Redesigning a minibinder against a DUF5655 domain-containing protein

The target is a DUF5655 domain-containing protein from unclassified Euryarchaeota, possibly a single domain of it.

Target sequence: MTAWKRAGREPRQLINEWLASLQRVAAERGDHVVMRVNRNWIAFRSENQRRAFAEIRPTRYRVEVFILPERRSLSDPAGIARPSPRTQGWNWFRTKFHVVGNGHGKAALSLIRQSYTSPSVRTSRSRMRTKGRQSRLETAVSRDGGIVDEDDK

Starting design: MEELRAGRRTLKRIYRRGLLTDPGLRSNYRRLYRMHERTFRKARRGGVTKEVRLMAETAMDYFNMFIEALAEWLAAQQ

Predicted starting complex, target first:
Amino acid sequence: MTAWKRAGREPRQLINEWLASLQRVAAERGDHVVMRVNRNWIAFRSENQRRAFAEIRPTRYRVEVFILPERRSLSDPAGIARPSPRTQGWNWFRTKFHVVGNGHGKAALSLIRQSYTSPSVRTSRSRMRTKGRQSRLETAVSRDGGIVDEDDK
Amino acid sequence: MEELRAGRRTLKRIYRRGLLTDPGLRSNYRRLYRMHERTFRKARRGGVTKEVRLMAETAMDYFNMFIEALAEWLAAQQ
């Protein structure tokens, strides 16, 4: 059972319409956007950025969407975006919204598109990197050798 | 599957080095570790099928996003 199979007809149509629009935008930028269907969510993923920029959780009649930018940085004339709870979901998805039926389909697409075009956190902060704690992260990622993990049993 | 094993080892090192002081990132760590474990369990039961490879790709994408989020948080702490 996948998230796509849980989606009702209207949520599926809406998700497909969003995907098609984002794929056109991506093509103009030399990028390819793909849909990854998982057990509990659907991700829109940029191949060039190697990241999921939207997480989509459909039900029979509604679609919940999580996107990367902070709510304050978004243009949201329809006012549907809310901050994502810090202790629920993934920290990198900072904004969420719901769509019921097709009422806010274009507003939702605008928000998802803003997430797609938002700068990468790594790109924005790479030149501001500080020593110390980030150096410890870099050594944890690259230098601590493989460990035979008996706990995986 | 090799990348996924390396990712799991890295997650363990991050935890052991005390880099997860933020409650949200600690929650993300637990979820991500379970994603890696589920993928390995499925591979052991039925081999490295196309489904398992897509699960592994997802886990590695979210691993990389986790590393970026942790790096950003650490930079903000100065």

The design is a three-helix minibinder of 78 residues. Its first helix and the following loop lie against the target's helical stretch from R136 to D144. Its second helix meets the target's loop around W90 and N91. The third runs across the target's W41 and W92, pairs acidic side chains with target arginines, and reaches target L137. Every structure and binding effect described here is predicted by computation, not measured.

Round 1. L19->S alters the binder's first loop, where leucine rests against target R136 and L137. The variant underperforms the starting design in silico. Serine finds no lasting partner, and binder R13 loses its salt bridge to target D144. A small polar side chain probably cannot cover the greasy surface that leucine does.

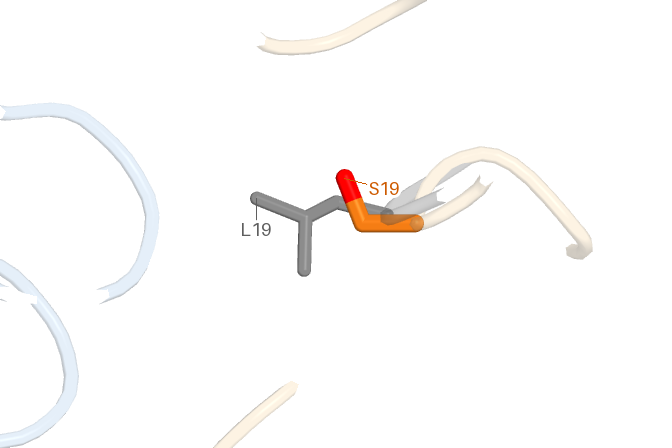
L19->S, with the old side chain in gray and the new in orange; target residues, blue in these close-ups, are too distant to be drawn here. Each close-up shows one of several predicted models, with close polar atoms joined by dashes; the text follows the consensus of the predictions, so the two can differ.

Round 2. L32->F + E57->Q changes a leucine that grazes target W90 and a glutamate that forms a salt bridge with target R36. The pair is predicted to be strongly deleterious. No reliable binding arrangement emerges, so this round cannot distinguish crowding by the ring from loss of the charge.

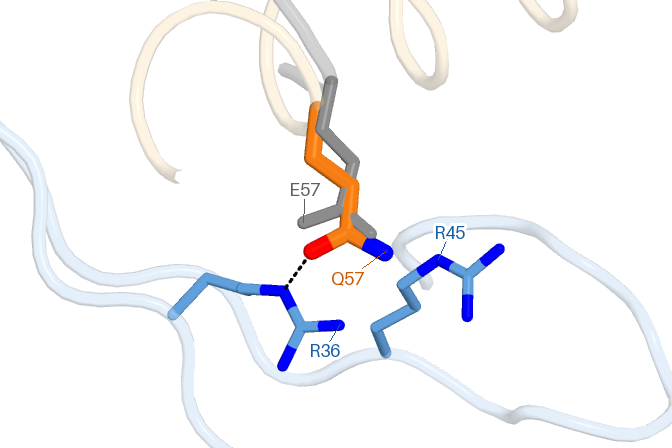
E57->Q with target R36 and R45.

Round 3. In I67->Y + E68->W, the isoleucine starts against target V141 and the glutamate is paired with target R122. The variant is predicted to bind far worse, and its placement becomes uncertain. Two large rings may be hard to accommodate, and a salt bridge is forfeited, but neither substitution can be blamed individually.

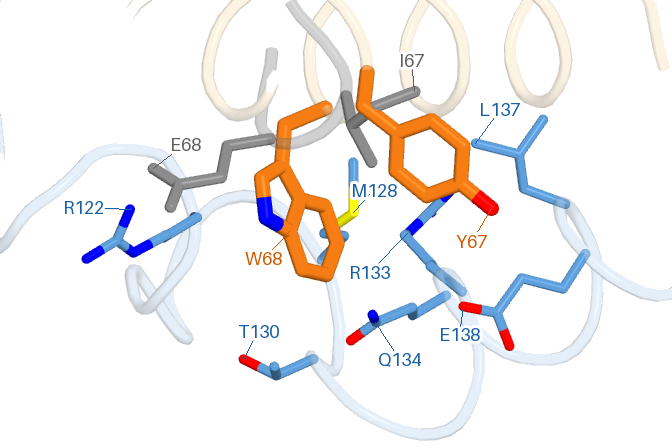
I67->Y + E68->W with target residues including R122, R133 and L137.

Round 4. E68->F replaces that same partner of target R122, this time alone. It underperforms in silico. Phenylalanine contacts target V121, R122 and R125 but cannot form a salt bridge, and the one between binder E72 and target R94 also disappears. Near these arginines, charge seems more useful than nonpolar surface.

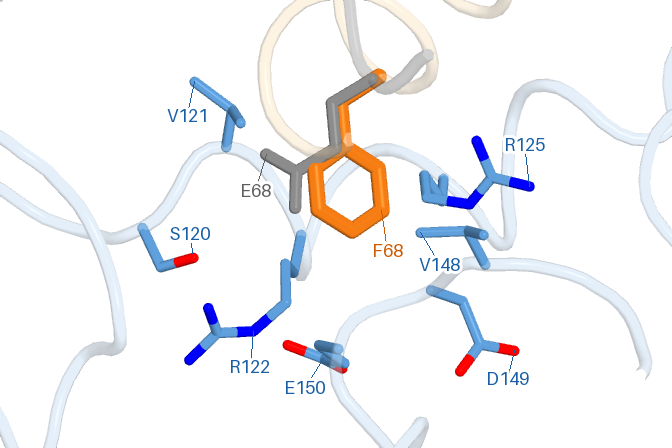
E68->F with target residues including V121, R122 and R125.

Round 5. E57->Q + L74->V alters the glutamate paired with target R36 and a leucine lying against target R133 and L137. Together they are predicted to be neutral, and neither is kept. Glutamine hydrogen-bonds to target R36 and leans on R45, while valine loses steady contact. A hydrogen bond apparently suffices at 57, which points to L32->F as the likelier problem in round 2.

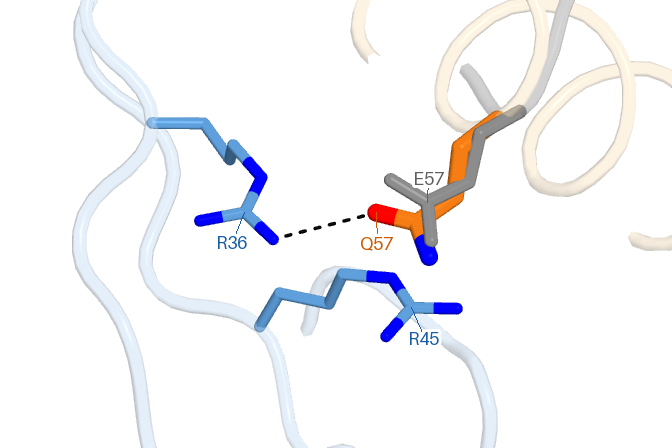
E57->Q with target R36 and R45.

Round 6. M65->Q replaces a methionine nestled against target R51 and W92. The variant outperforms the starting design in silico and becomes the best design so far. Glutamine keeps both neighbors and adds a hydrogen bond to the backbone of target A52. Similar reach with a polar tip plausibly explains the gain, which comes despite loss of the salt bridge from binder R13 to target D144.

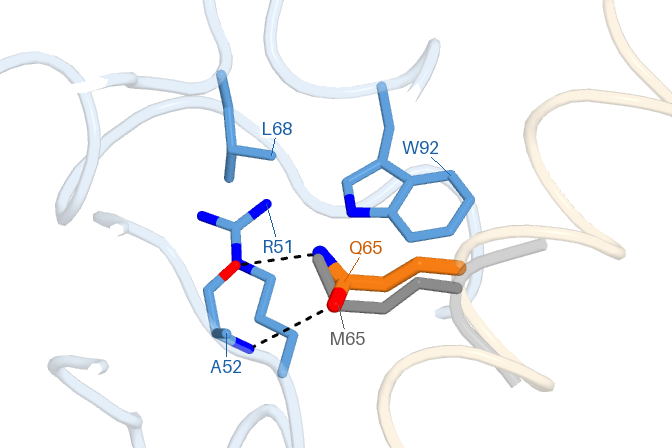
M65->Q with target R51, A52, L68 and W92.

Round 7. Y62->R + E68->P changes a tyrosine that hydrogen-bonds to target W41 and touches A52, W90 and W92, along with the glutamate paired with target R122. Predicted binding is far worse, and the binder has no dependable placement. Arginine brings positive charge to an already basic surface, and proline tends to break helices; either could be responsible.

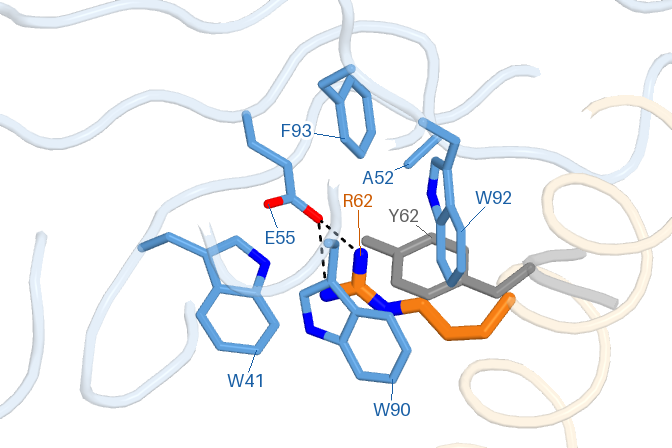
Y62->R with target residues including W41, A52, W90 and W92.

Round 8. L70->Q replaces a third-helix leucine that sits against target L137. This substitution is predicted to be strongly deleterious. Glutamine holds no steady contact, the binder shifts, and its T10 and R17 come away from target V141 and A140. The leucine likely provides a hydrophobic anchor that an amide cannot.

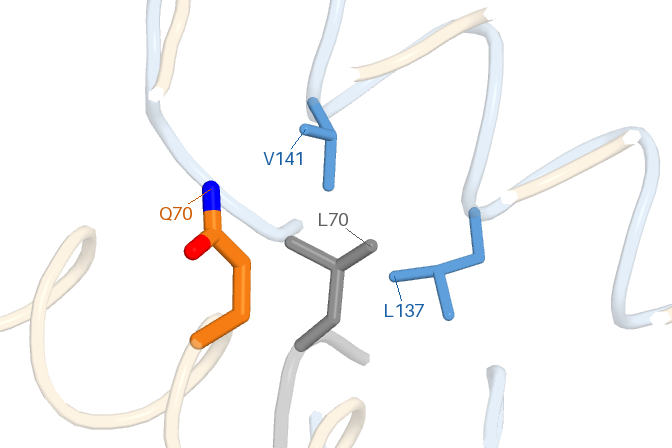
L70->Q with target L137 and V141.

Round 9. A69->E lengthens a residue that only brushes target W92. The variant underperforms the best design so far in silico. Glutamate lies against target W92 and forms a salt bridge with R94, while binder L25 loses touch with target N91. The new contacts look favorable and do not explain the result.

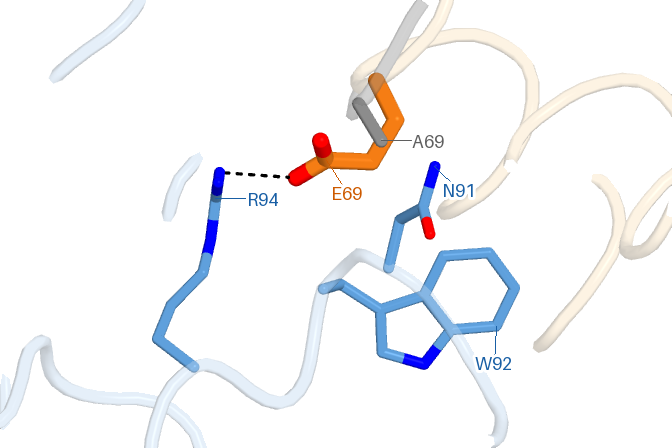
A69->E with target N91, W92 and R94.

Round 10. E57->I replaces a glutamate that now pairs with both target R36 and R45. It is predicted to bind worse. Isoleucine still touches target R45 but makes no polar interaction. Taken with the tolerated glutamine of round 5, this suggests that the position needs a hydrogen-bond acceptor, charged or not.

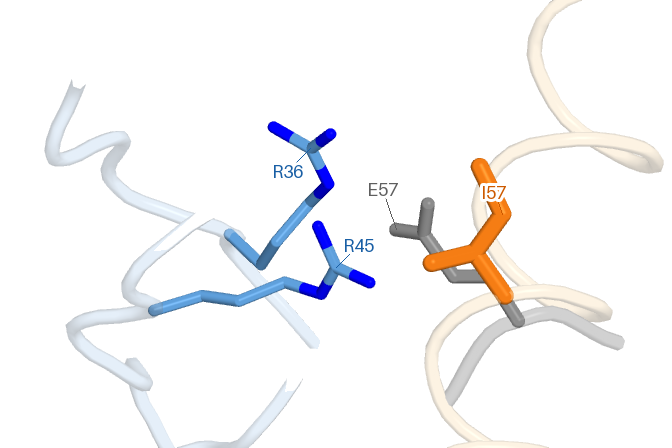
E57->I with target R36 and R45.

Round 11. T58->D + A69->E changes two residues with only glancing contacts, to target N38 and W92 respectively. The combination is predicted to be beneficial, and both substitutions join Q65 in the best design so far. Aspartate forms a salt bridge with target R36, and glutamate pairs with target R94 while touching N91 and W92. Since A69->E alone underperformed, D58 appears to make the difference, probably by complementing the basic strand surface. Whether E69 helps alongside it is unresolved.

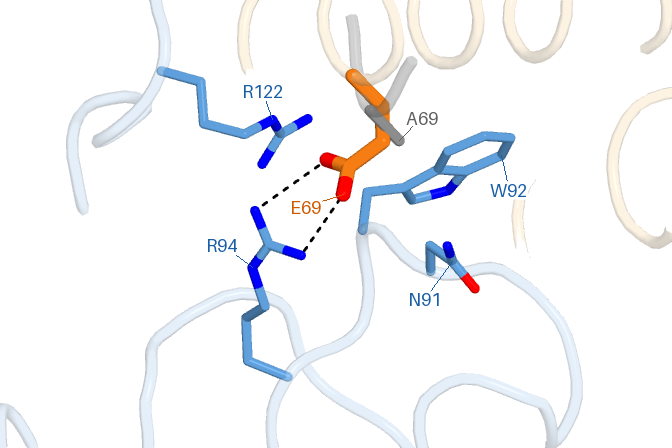
A69->E with target N91, W92, R94 and R122.

Round 12. N28->D alters a second-helix asparagine that touches target W90 and N91 and hydrogen-bonds to the backbone at G89 and N91. The variant underperforms in silico. Aspartate bonds to both backbone and side chain of target N91 but loses G89, and the binder shifts, loosening its first helix from target A140 and V141. Aspartate cannot donate a hydrogen bond, and its charge may sit poorly against this loop.

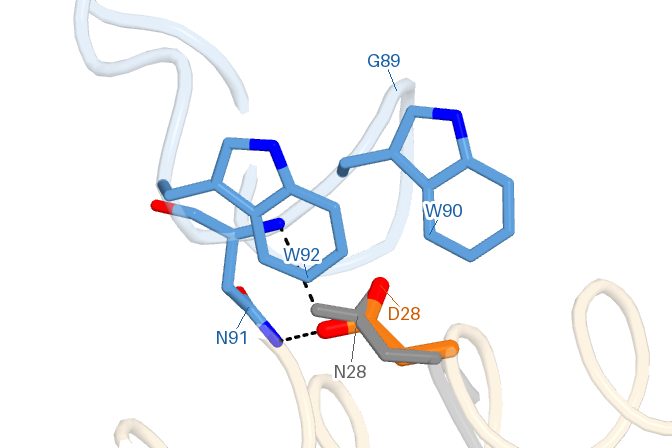
N28->D with target G89, W90, N91 and W92.

Round 13. R9->E + N64->L changes an arginine currently paired with target D144 and an asparagine at the fringe of target I147. The variant is predicted to bind far worse. Glutamate lands near the like charge of target D149, leucine finds no stable partner, and the first helix slips from target A140 and V141. Charge repulsion is a plausible cause, though the leucine's share is unknown.

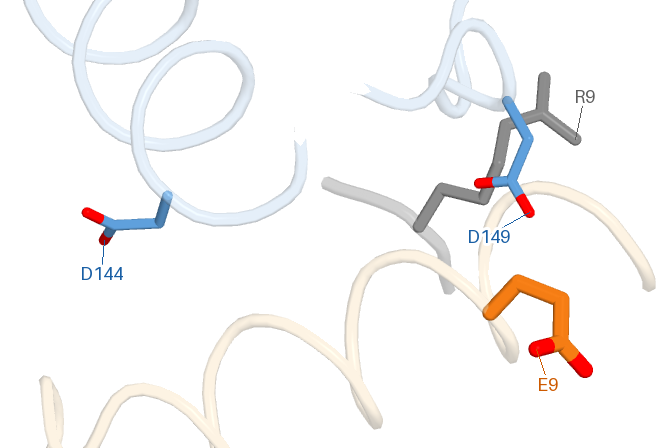
R9->E with target D144 and D149.

Round 14. N28->S replaces the asparagine bonded to the backbone of target G89 and N91. The variant outperforms the best design so far in silico and takes its place. Serine bonds to the backbone and side chain of target N91 and touches W90 and W92. The binder resettles: its S27 reaches target T87 and its R31 meets target W41, while its I14 and L19 leave target L137. Aspartate made similar bonds to target N91, so serine's advantage probably lies in being small and uncharged.

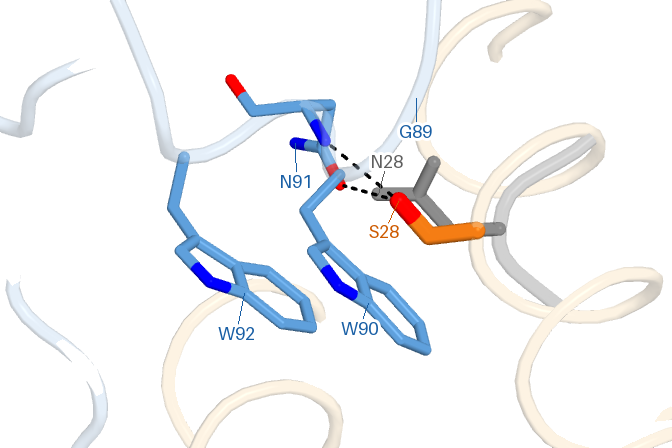
N28->S with target G89, W90, N91 and W92.

Round 15. S28->N + R31->A reverses that serine, which is bonded to target N91, and trims an arginine that touches target W41, G89 and W90 and pairs with E55 near R57. In silico, the pair underperforms by a wide margin. Asparagine regains the bond to target G89, alanine keeps only target W90, and binder S27 leaves target T87 as the binder moves. Undoing round 14 probably accounts for some of the drop, and losing arginine's reach and salt bridge may add to it.

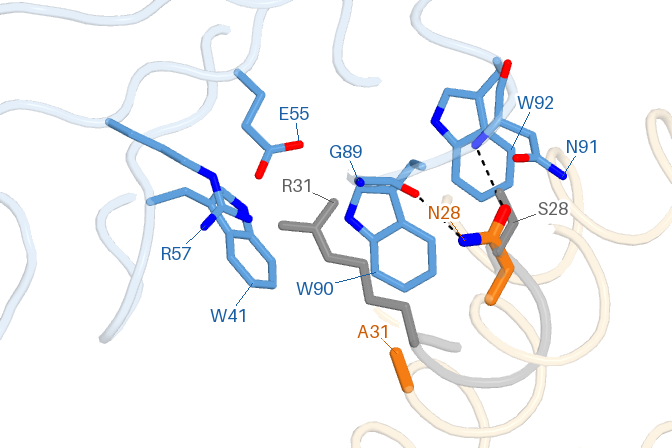
S28->N + R31->A with target residues including W41, E55, G89, W90 and N91.

Round 16. L32->K replaces a leucine that now rests against target W90. It is predicted to be strongly deleterious, and no trustworthy complex results. Considering the phenylalanine of round 2 as well, the position seems to suit a medium-sized aliphatic side chain, with little tolerance for charge or extra bulk.

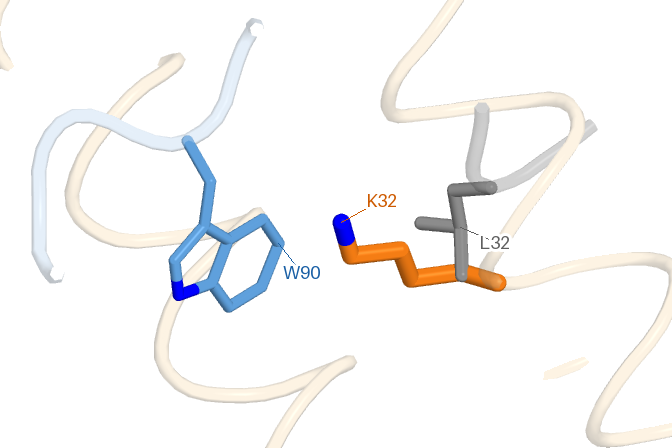
L32->K with target W90.

The overall best is the design from round 14, carrying N28->S + T58->D + M65->Q + A69->E. It is predicted to bind far better than the starting design, with a confidently modelled interface.

Final design: MEELRAGRRTLKRIYRRGLLTDPGLRSSYRRLYRMHERTFRKARRGGVTKEVRLMAEDAMDYFNQFIEELAEWLAAQQ

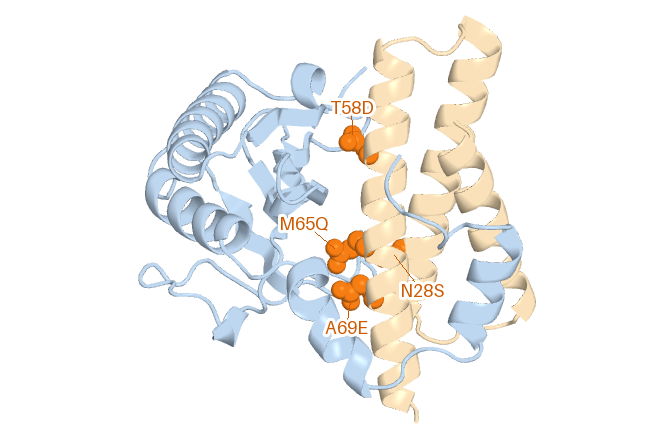
The final complex, with the target in pale blue, the binder in pale orange and the side chains that differ from the start as orange spheres.

The predictions favor a binder that covers the target's W41, W90 and W92. Binder L32, M35, Y62 and F66 supply nonpolar surface there, and a small neutral serine at 28 fits against the target's loop. Binder R31 reaches target E55 from the edge of this patch. Glutamine is favored over methionine at 65, although its bond to target A52 does not persist in the final model.

Around that center, the predictions favor acidic partners for the target's arginines: binder E57, D58 and D61 at target R36 and R45, and binder E68, which finally pairs with target R133. Glutamine appears tolerable at 57, while the value of binder E69 at target R94 remains uncertain. The target's helix calls for a hydrophobic residue such as binder L70 against L137, and its acidic D144 is met by binder R13.

The predictions disfavor polar replacements for binder leucines 19 and 70, lysine at 32, aspartate at 28, and nonpolar replacements for the glutamates at 57 and 68. Paired substitutions also caution, less directly, against a ring at 32, proline in the third helix, trimming binder R31, and negative charge at 9.